Q: The target is a bacterial DUF2591 domain-containing protein.

Target sequence: MFERSGVNWNGYISGSCPVLGCGIVDNYPWYFRARGDSWSMEIAEDQSIDCECLPLVGPYPGWLIEDSWGKWPEAGYMEAAVAWELIERVFEQFRNNELPYIVGDQTD

Starting minibinder: MSKVEAFLEFLREEFGPKGPGSNIRRDVDDKLDALDDASYEEVEEVYRAAEAELEANRNNKIARAYLREIIRLLGKQLERLAQ

Co-folded model of the target and the binder:
């Protein structure tokens, strides 16, 4: 388990295949996942959600970014330092309002 | 118990009458991790079970979300294994 914190954010990452992480950024919970040949980062709009229980952004409103990374199954074995670099870049994008926003599933 | 059987039991338990409990996001990811080295046939069995659970739970927004994600990720794995 690798913990890290910075200006108004904290969290940890753990595991391999997948590499998983969660924490808080500017009081919003975030969740990171890297497996196979891609990674994703979700930030929930609802600040009251526990980051370890963060529901999928899609049914719930929030910000989501996904991207390909390496070849199968390299993303699941991503080095912690590399994962943190991606996570912190997403924090910058989030703070600059550059992340795609999902309004959530309004059908039920 | 095999990884396939464990995943099938997980689907039945979490998507049964009460629906998903807390911490299911990590549990889903852990179950997917356990299948990382599975054969095409093993992944396909779980994929079809997840499809069946989705049909049975299509009126439950949270269950739908998790089951669609499981189906999506296993589908990508099946495409990979078919290459």
């Amino acid at each position: 388990m690798f913990e890290r914190s910075g200006v108004n954010w904290n969290g940890y990452i753990s595991g391999s295949c997948p590499v998983l992480g969660c924490g808080i950024v500017d009081n919003y919970p975030w969740y990171f996942r890297a497996r196979g040949d891609s990674w994703s980062m979700e930030i929930a709009e609802d600040q009251s959600i526990d980051c370890e229980c963060l529901p999928l952004v899609g049914p719930y409103p929030g910000w989501l970014i996904e991207d390909s990374w390496g070849k199968w199954p390299e993303a699941g074995y991503m080095e912690a330092a590399v994962a943190w670099e991606l996570i912190e870049r997403v924090f910058e994008q989030f703070r600059n309002n550059e992340l795609p926003y999902i309004v959530g599933d309004q059908t039920d | 118990m095999s990884k396939v059987e464990a995943f099938l039991e997980f689907l039945r338990e979490e998507f049964g009458p009460k629906g998903p409990g807390s911490n299911i996001r990590r549990d889903v990811d852990d179950k997917l991790d356990a299948l990382d080295d599975a054969s095409y046939e093993e992944v396909e069995e779980v994929y079809r079970a997840a499809e069946a659970e989705l049909e049975a739970n299509r009126n439950n927004k949270i269950a739908r979300a998790y089951l669609r994600e499981i189906i999506r990720l296993l589908g990508k794995q099946l495409e990979r294994l078919a290459q």

A: All structures and binding effects here are computed predictions, not measurements.

Q: If K61M is the only difference from the starting binder, does predicted binding remain the same?

A: No, it is predicted to decrease. K61, on the binder's helix 4, lies against the target's P59 and D105 and hydrogen-bonds to their backbones. Methionine has no amino group to make those bonds, which may be why the variant cannot be placed reliably on the target. The starting design remains the parent.

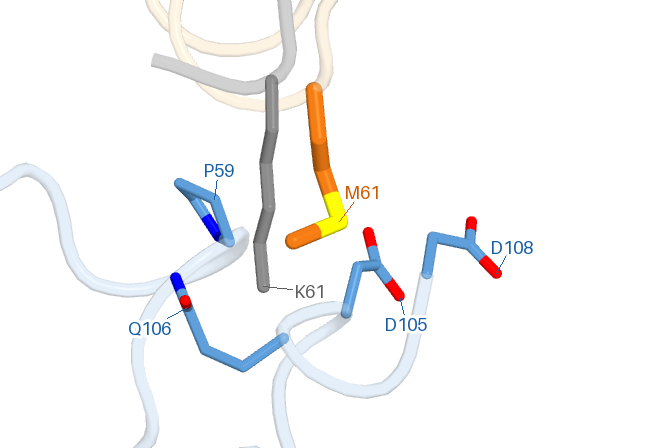
K61M beside target P59, D105 and D108, with the old side chain gray, the new one orange and target residues blue. Only one of the repeated predictions is pictured each time, with dashes for its possible hydrogen bonds; the text goes by what most predictions agree on, which may be fewer bonds.

Q: Is R25W likely to strengthen binding?

A: No, it is expected to weaken it. R25, on helix 2, rests against target Y31 and L56 and forms a salt bridge with target E42. With tryptophan, no dependable binding arrangement emerges. A bulky, neutral ring presumably cannot stand in for that charge pair.

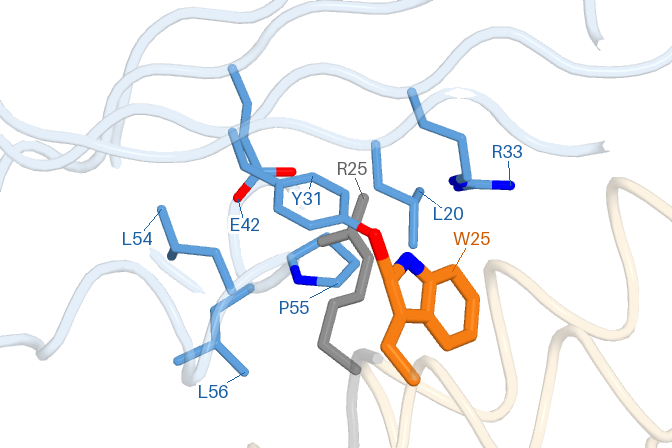
R25W with target Y31, R33, E42 and L56.

Q: Could L73I weaken the interaction with the target?

A: Unlikely; predicted binding stays similar, so the parent keeps leucine. Either side chain at this helix 4 position only grazes target R33 and R35. The binder's Q77 loses its hydrogen bond to target R35, at no evident cost.

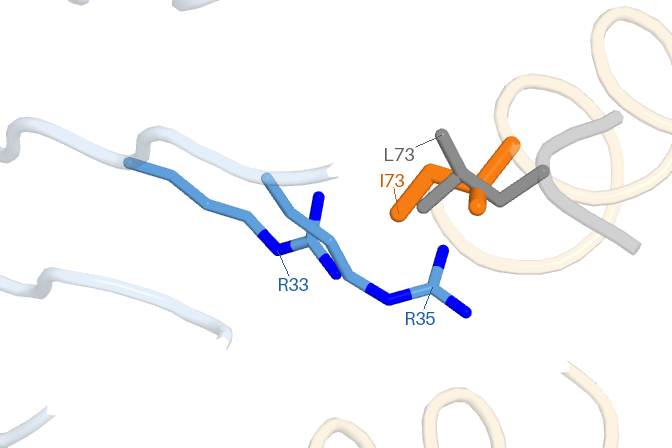
L73I near target R33 and R35.

Q: Is the D30M variant a weaker or stronger partner in the predictions?

A: Much stronger, as modelled, and it becomes the parent. D30, on helix 2, hardly reaches target L20, whereas methionine settles against target P18. A flexible, nonpolar side chain probably suits this hydrophobic patch better than a carboxylate, which prefers to stay in water.

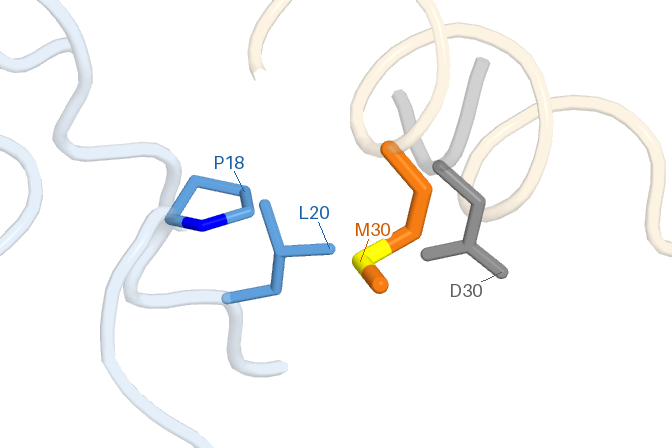
D30M beside target P18 and L20.

Q: Would R25T leave this new parent binding any differently?

A: Yes, it is predicted to bind far more weakly. Threonine still touches target Y31 but gives up target L56 and the E42 salt bridge. Elsewhere, hydrogen bonds from binder R26 to target S14 and from binder Y66 to the target's L54 backbone disappear. Arginine's reach and charge seem to outweigh any repulsion from the target's nearby R33.

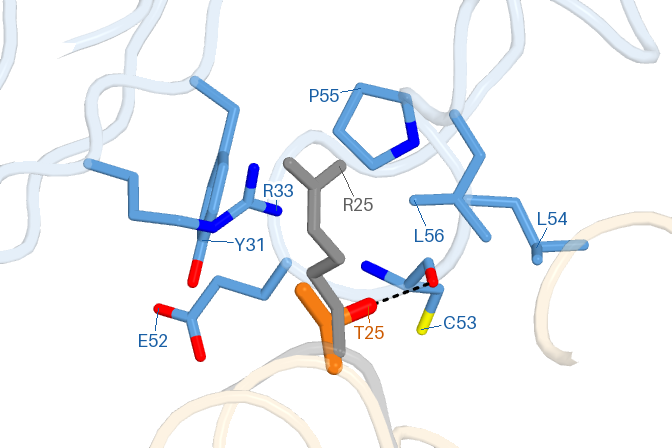
R25T with target Y31, R33, L54 and L56.

Q: Does the I71L variant gain or lose predicted affinity compared with the parent?

A: Neither; computed affinity is about the same, and the mutation is not kept. Neither isoleucine nor leucine makes a lasting contact with the target from this helix 4 position, so the swap probably leaves the interface alone.

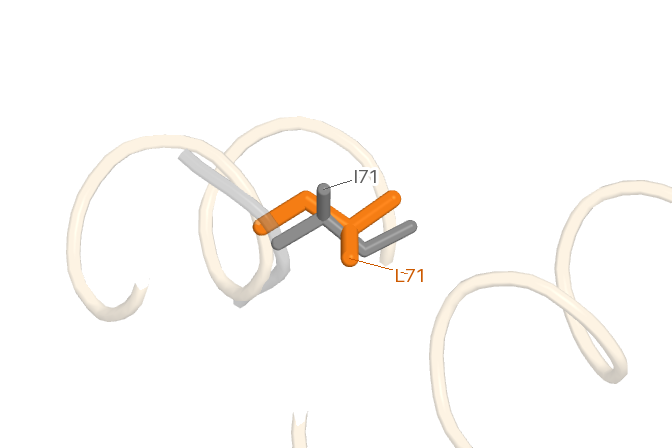
I71L, with no target residue close enough to be drawn.

Q: With D36E as the only change, is binding expected to hold steady?

A: No, it is expected to fall. D36, on helix 2, sits against target R35 and W72 and forms a salt bridge with that arginine. Glutamate keeps a backbone hydrogen bond to W72 but trades R35 for target P73 and Y77, hydrogen-bonding to the latter. The extra methylene seems to carry the charge past its best partner.

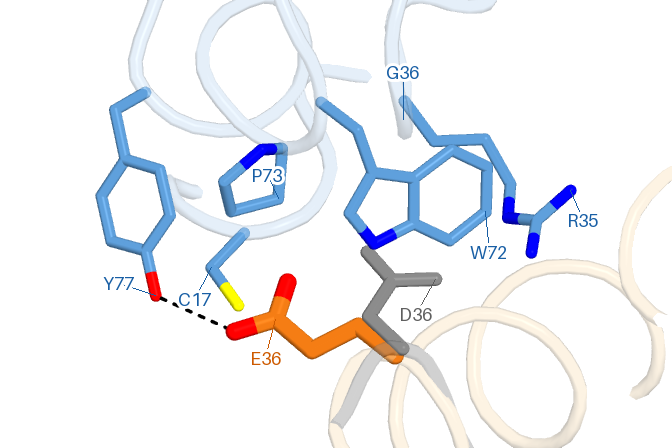
D36E among target R35, W72, P73 and Y77.

Q: Is Q77V likely to tighten binding?

A: No, the prediction is much weaker binding. Q77, on helix 4, hydrogen-bonds to target R35 and leans on target W72, while valine merely brushes R35. Binder R26 also loses its links to target S14 and E52, and binder L32 its packing on R35, though binder A65 gains contact with target Y60. Since L73I sheds the Q77 hydrogen bond harmlessly, the wider losses probably matter here.

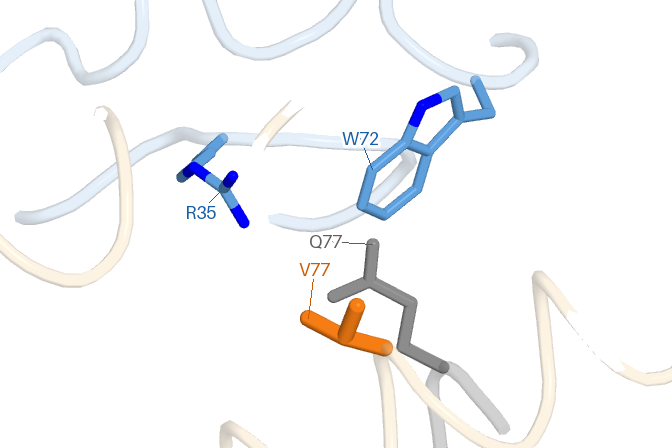
Q77V beside target R35 and W72.

Q: Could D33A weaken the interaction?

A: Unlikely; it is predicted to strengthen it greatly, and it joins D30M in the parent. On helix 2, alanine keeps aspartate's contacts with target C17 and P18 and adds one with target R35. A small, uncharged group plausibly fits here without the cost of stripping water from a carboxylate. The gain comes despite binder Y66 losing its hydrogen bond to the target's L54 backbone.

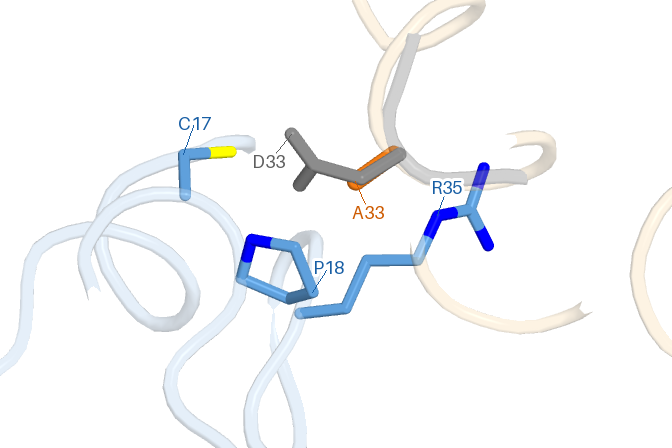
D33A with target C17, P18 and R35.

Q: Does L32K make a weaker or stronger partner?

A: Far weaker, by prediction. L32, on helix 2, lies along target R35 and makes a backbone hydrogen bond to it. Lysine would bring a positive charge near that arginine, but the variant has no trustworthy placement on the target, so repulsion is only a possible explanation.

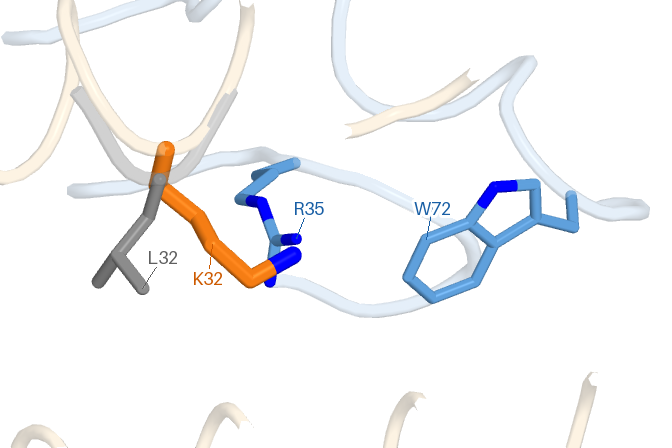
L32K, laid onto the parent's pose, with target R35 and W72.

Q: Would R72A change how the binder holds the target?

A: Yes, the modelled hold is weaker. R72, on helix 4, forms a salt bridge with target E66 while sitting near the like-charged target R33. Alanine makes no consistent contact, so the lost attraction apparently counts for more than the relieved repulsion.

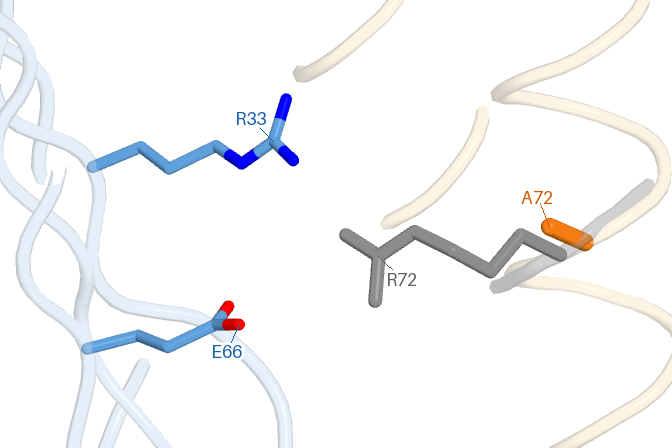
R72A near target R33 and E66.

Q: Does the R25F variant gain or lose affinity?

A: It loses a great deal of predicted affinity. Phenylalanine lies against target Y31 and R33 but cannot pair with target E42. Packing of binder D36 on target R35 and of binder E69 on target L56 also goes. Tryptophan, threonine and phenylalanine all remove the positive charge, which points to the salt bridge as the likely requirement.

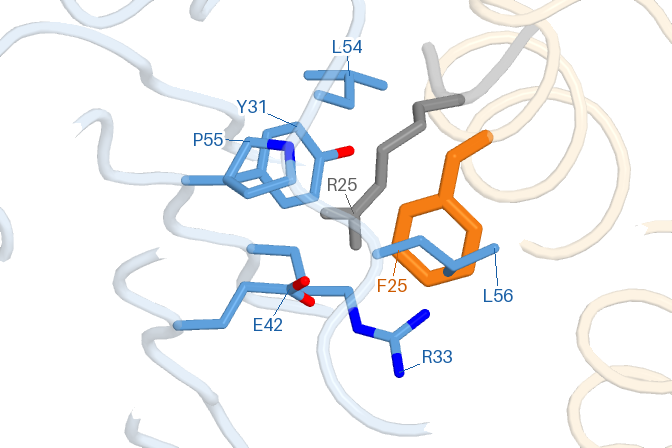
R25F with target Y31, R33, E42 and L56.

Q: If A33I is the only difference from the parent, does binding stay the same?

A: No, computed binding drops sharply. Alanine touches target C17, P18 and R35; isoleucine keeps R35 but exchanges the other two for target V19 and L20, while binder D29 gains packing on target Y31. The branched side chain may be too large for alanine's niche, suggesting that size matters here as well as charge.

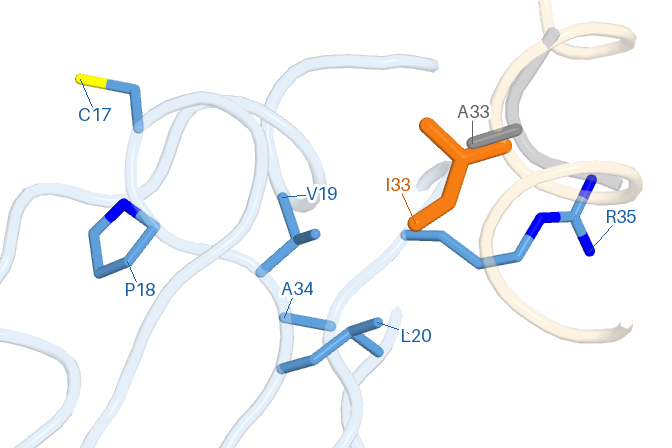
A33I among target C17, P18, V19, L20 and R35.

Q: Is R26E likely to strengthen binding?

A: No, it is predicted to weaken it severely. R26, on helix 2, hydrogen-bonds to target S14 and rests on target L20, whereas glutamate finds no steady partner. Binder A33 also slips off target R35, although binder R25 gains a hydrogen bond to the target's L54 backbone. A shorter, negative side chain presumably cannot replace arginine's reach and hydrogen-bond donors.

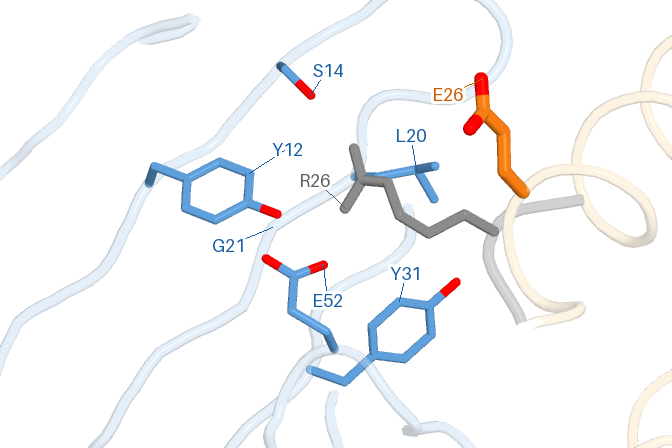
R26E near target S14, L20 and E52.

Q: Could L73F loosen the interaction?

A: Yes, it is expected to. Phenylalanine itself only skims target R35, but binder A33 and D36 lose their packing on that arginine and binder Q77 its hydrogen bond, while binder K61 gains a bond to the target's D105 backbone. With isoleucine tolerated here, the larger ring may be unsettling its neighbors.

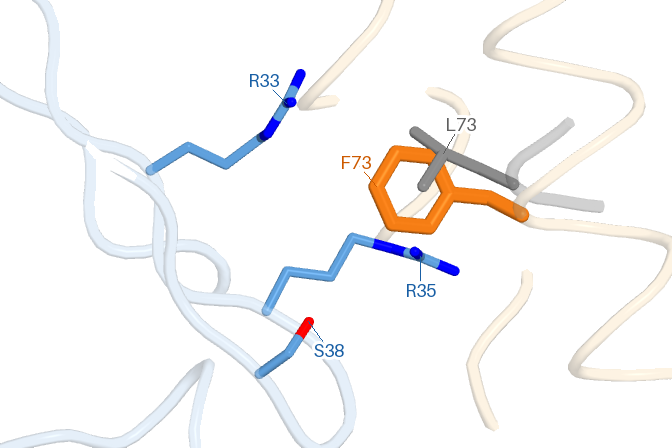
L73F beside target R33, R35 and S38.

Q: Is the R80D variant a weaker or stronger partner?

A: Weaker, it appears from the prediction. R80, near the end of helix 4, lies against target W72. Aspartate loses that contact and puts a negative charge near the target's D37. Both changes plausibly hurt, and new contact between binder R64 and target D108 does not compensate.

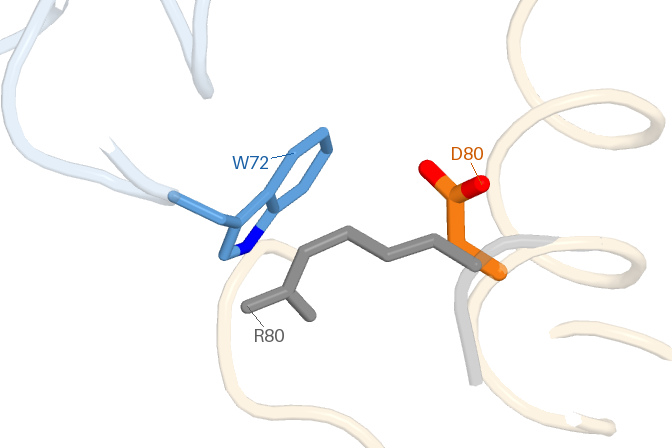
R80D with target W72.

Q: Would L32T leave the binder binding any differently?

A: Yes, more weakly, as modelled. Threonine scarcely meets target R35, losing leucine's packing and backbone hydrogen bond. Binder D36's packing and Q77's hydrogen bond to R35 go too, though binder D29 gains packing on target Y31 and binder K61 a salt bridge with target D108. Together with L32K, this suggests that leucine's nonpolar bulk helps seat R35.

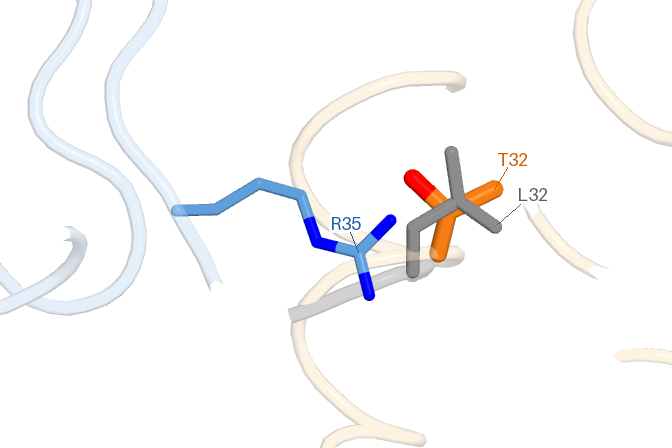
L32T beside target R35.

Q: Does the E69P variant gain or lose affinity relative to the parent?

A: It loses predicted affinity. E69, on helix 4, forms a salt bridge with target R33 and touches target L56; proline keeps only the L56 contact. Binder Y66 comes off L56, while binder R64 gains a hydrogen bond to the target's T107 backbone. The missing charge pair is a likely cause, and proline may also strain the helix.

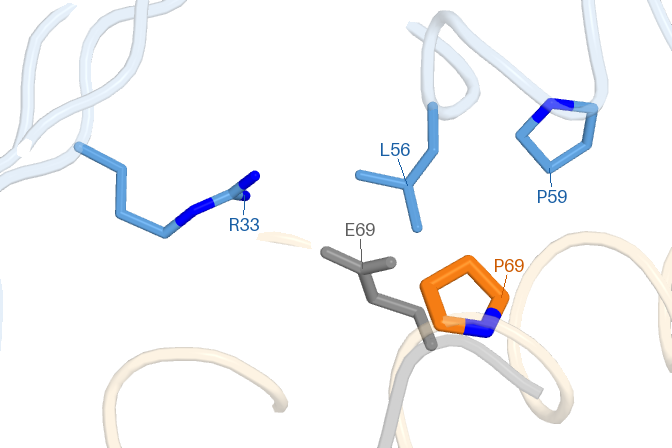
E69P with target R33, L56 and P59.

Q: Which design comes out best overall?

A: The one carrying D30M and D33A, which has a confidently modelled interface and is predicted to bind far better than the start.

Final sequence: MSKVEAFLEFLREEFGPKGPGSNIRRDVDMKLAALDDASYEEVEEVYRAAEAELEANRNNKIARAYLREIIRLLGKQLERLAQ

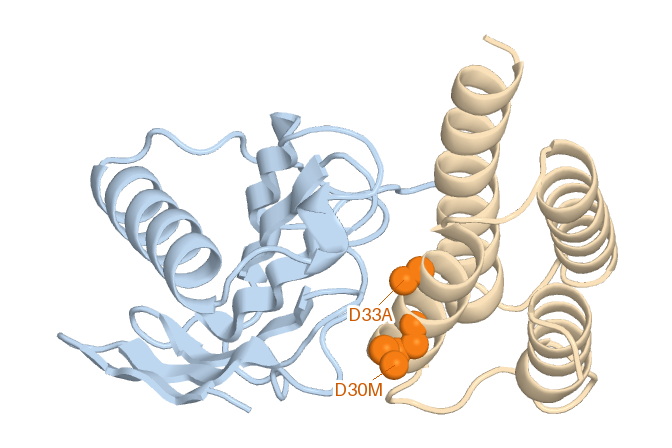
The final complex, with the target pale blue, the binder pale orange and the D30M and D33A side chains as orange spheres.

Q: What does this target want from a binder?

A: The predictions favor an interface built on helices 2 and 4. Facing the target's C17 and P18, they prefer nonpolar side chains of suitable size: methionine at binder position 30 and a small alanine at 33. Around target R35 and W72, they favor the binder's nonpolar L32, short acidic D36, polar Q77 and long, positive R80.

They also favor matched charges, pairing binder R25 with target E42, binder R72 with target E66, and binder D29 and E69 with target R33, although no variant tests D29. Binder R26 supplies a long hydrogen-bond donor for target S14, and lysine is preferred to methionine at 61, though the final contacts do not explain why.

The predictions argue against removing or reversing these charges, lengthening the acid at 36, adding bulk at 33 or 73, and placing proline at 69. Swapping leucine and isoleucine at 71 or 73 is expected to change little.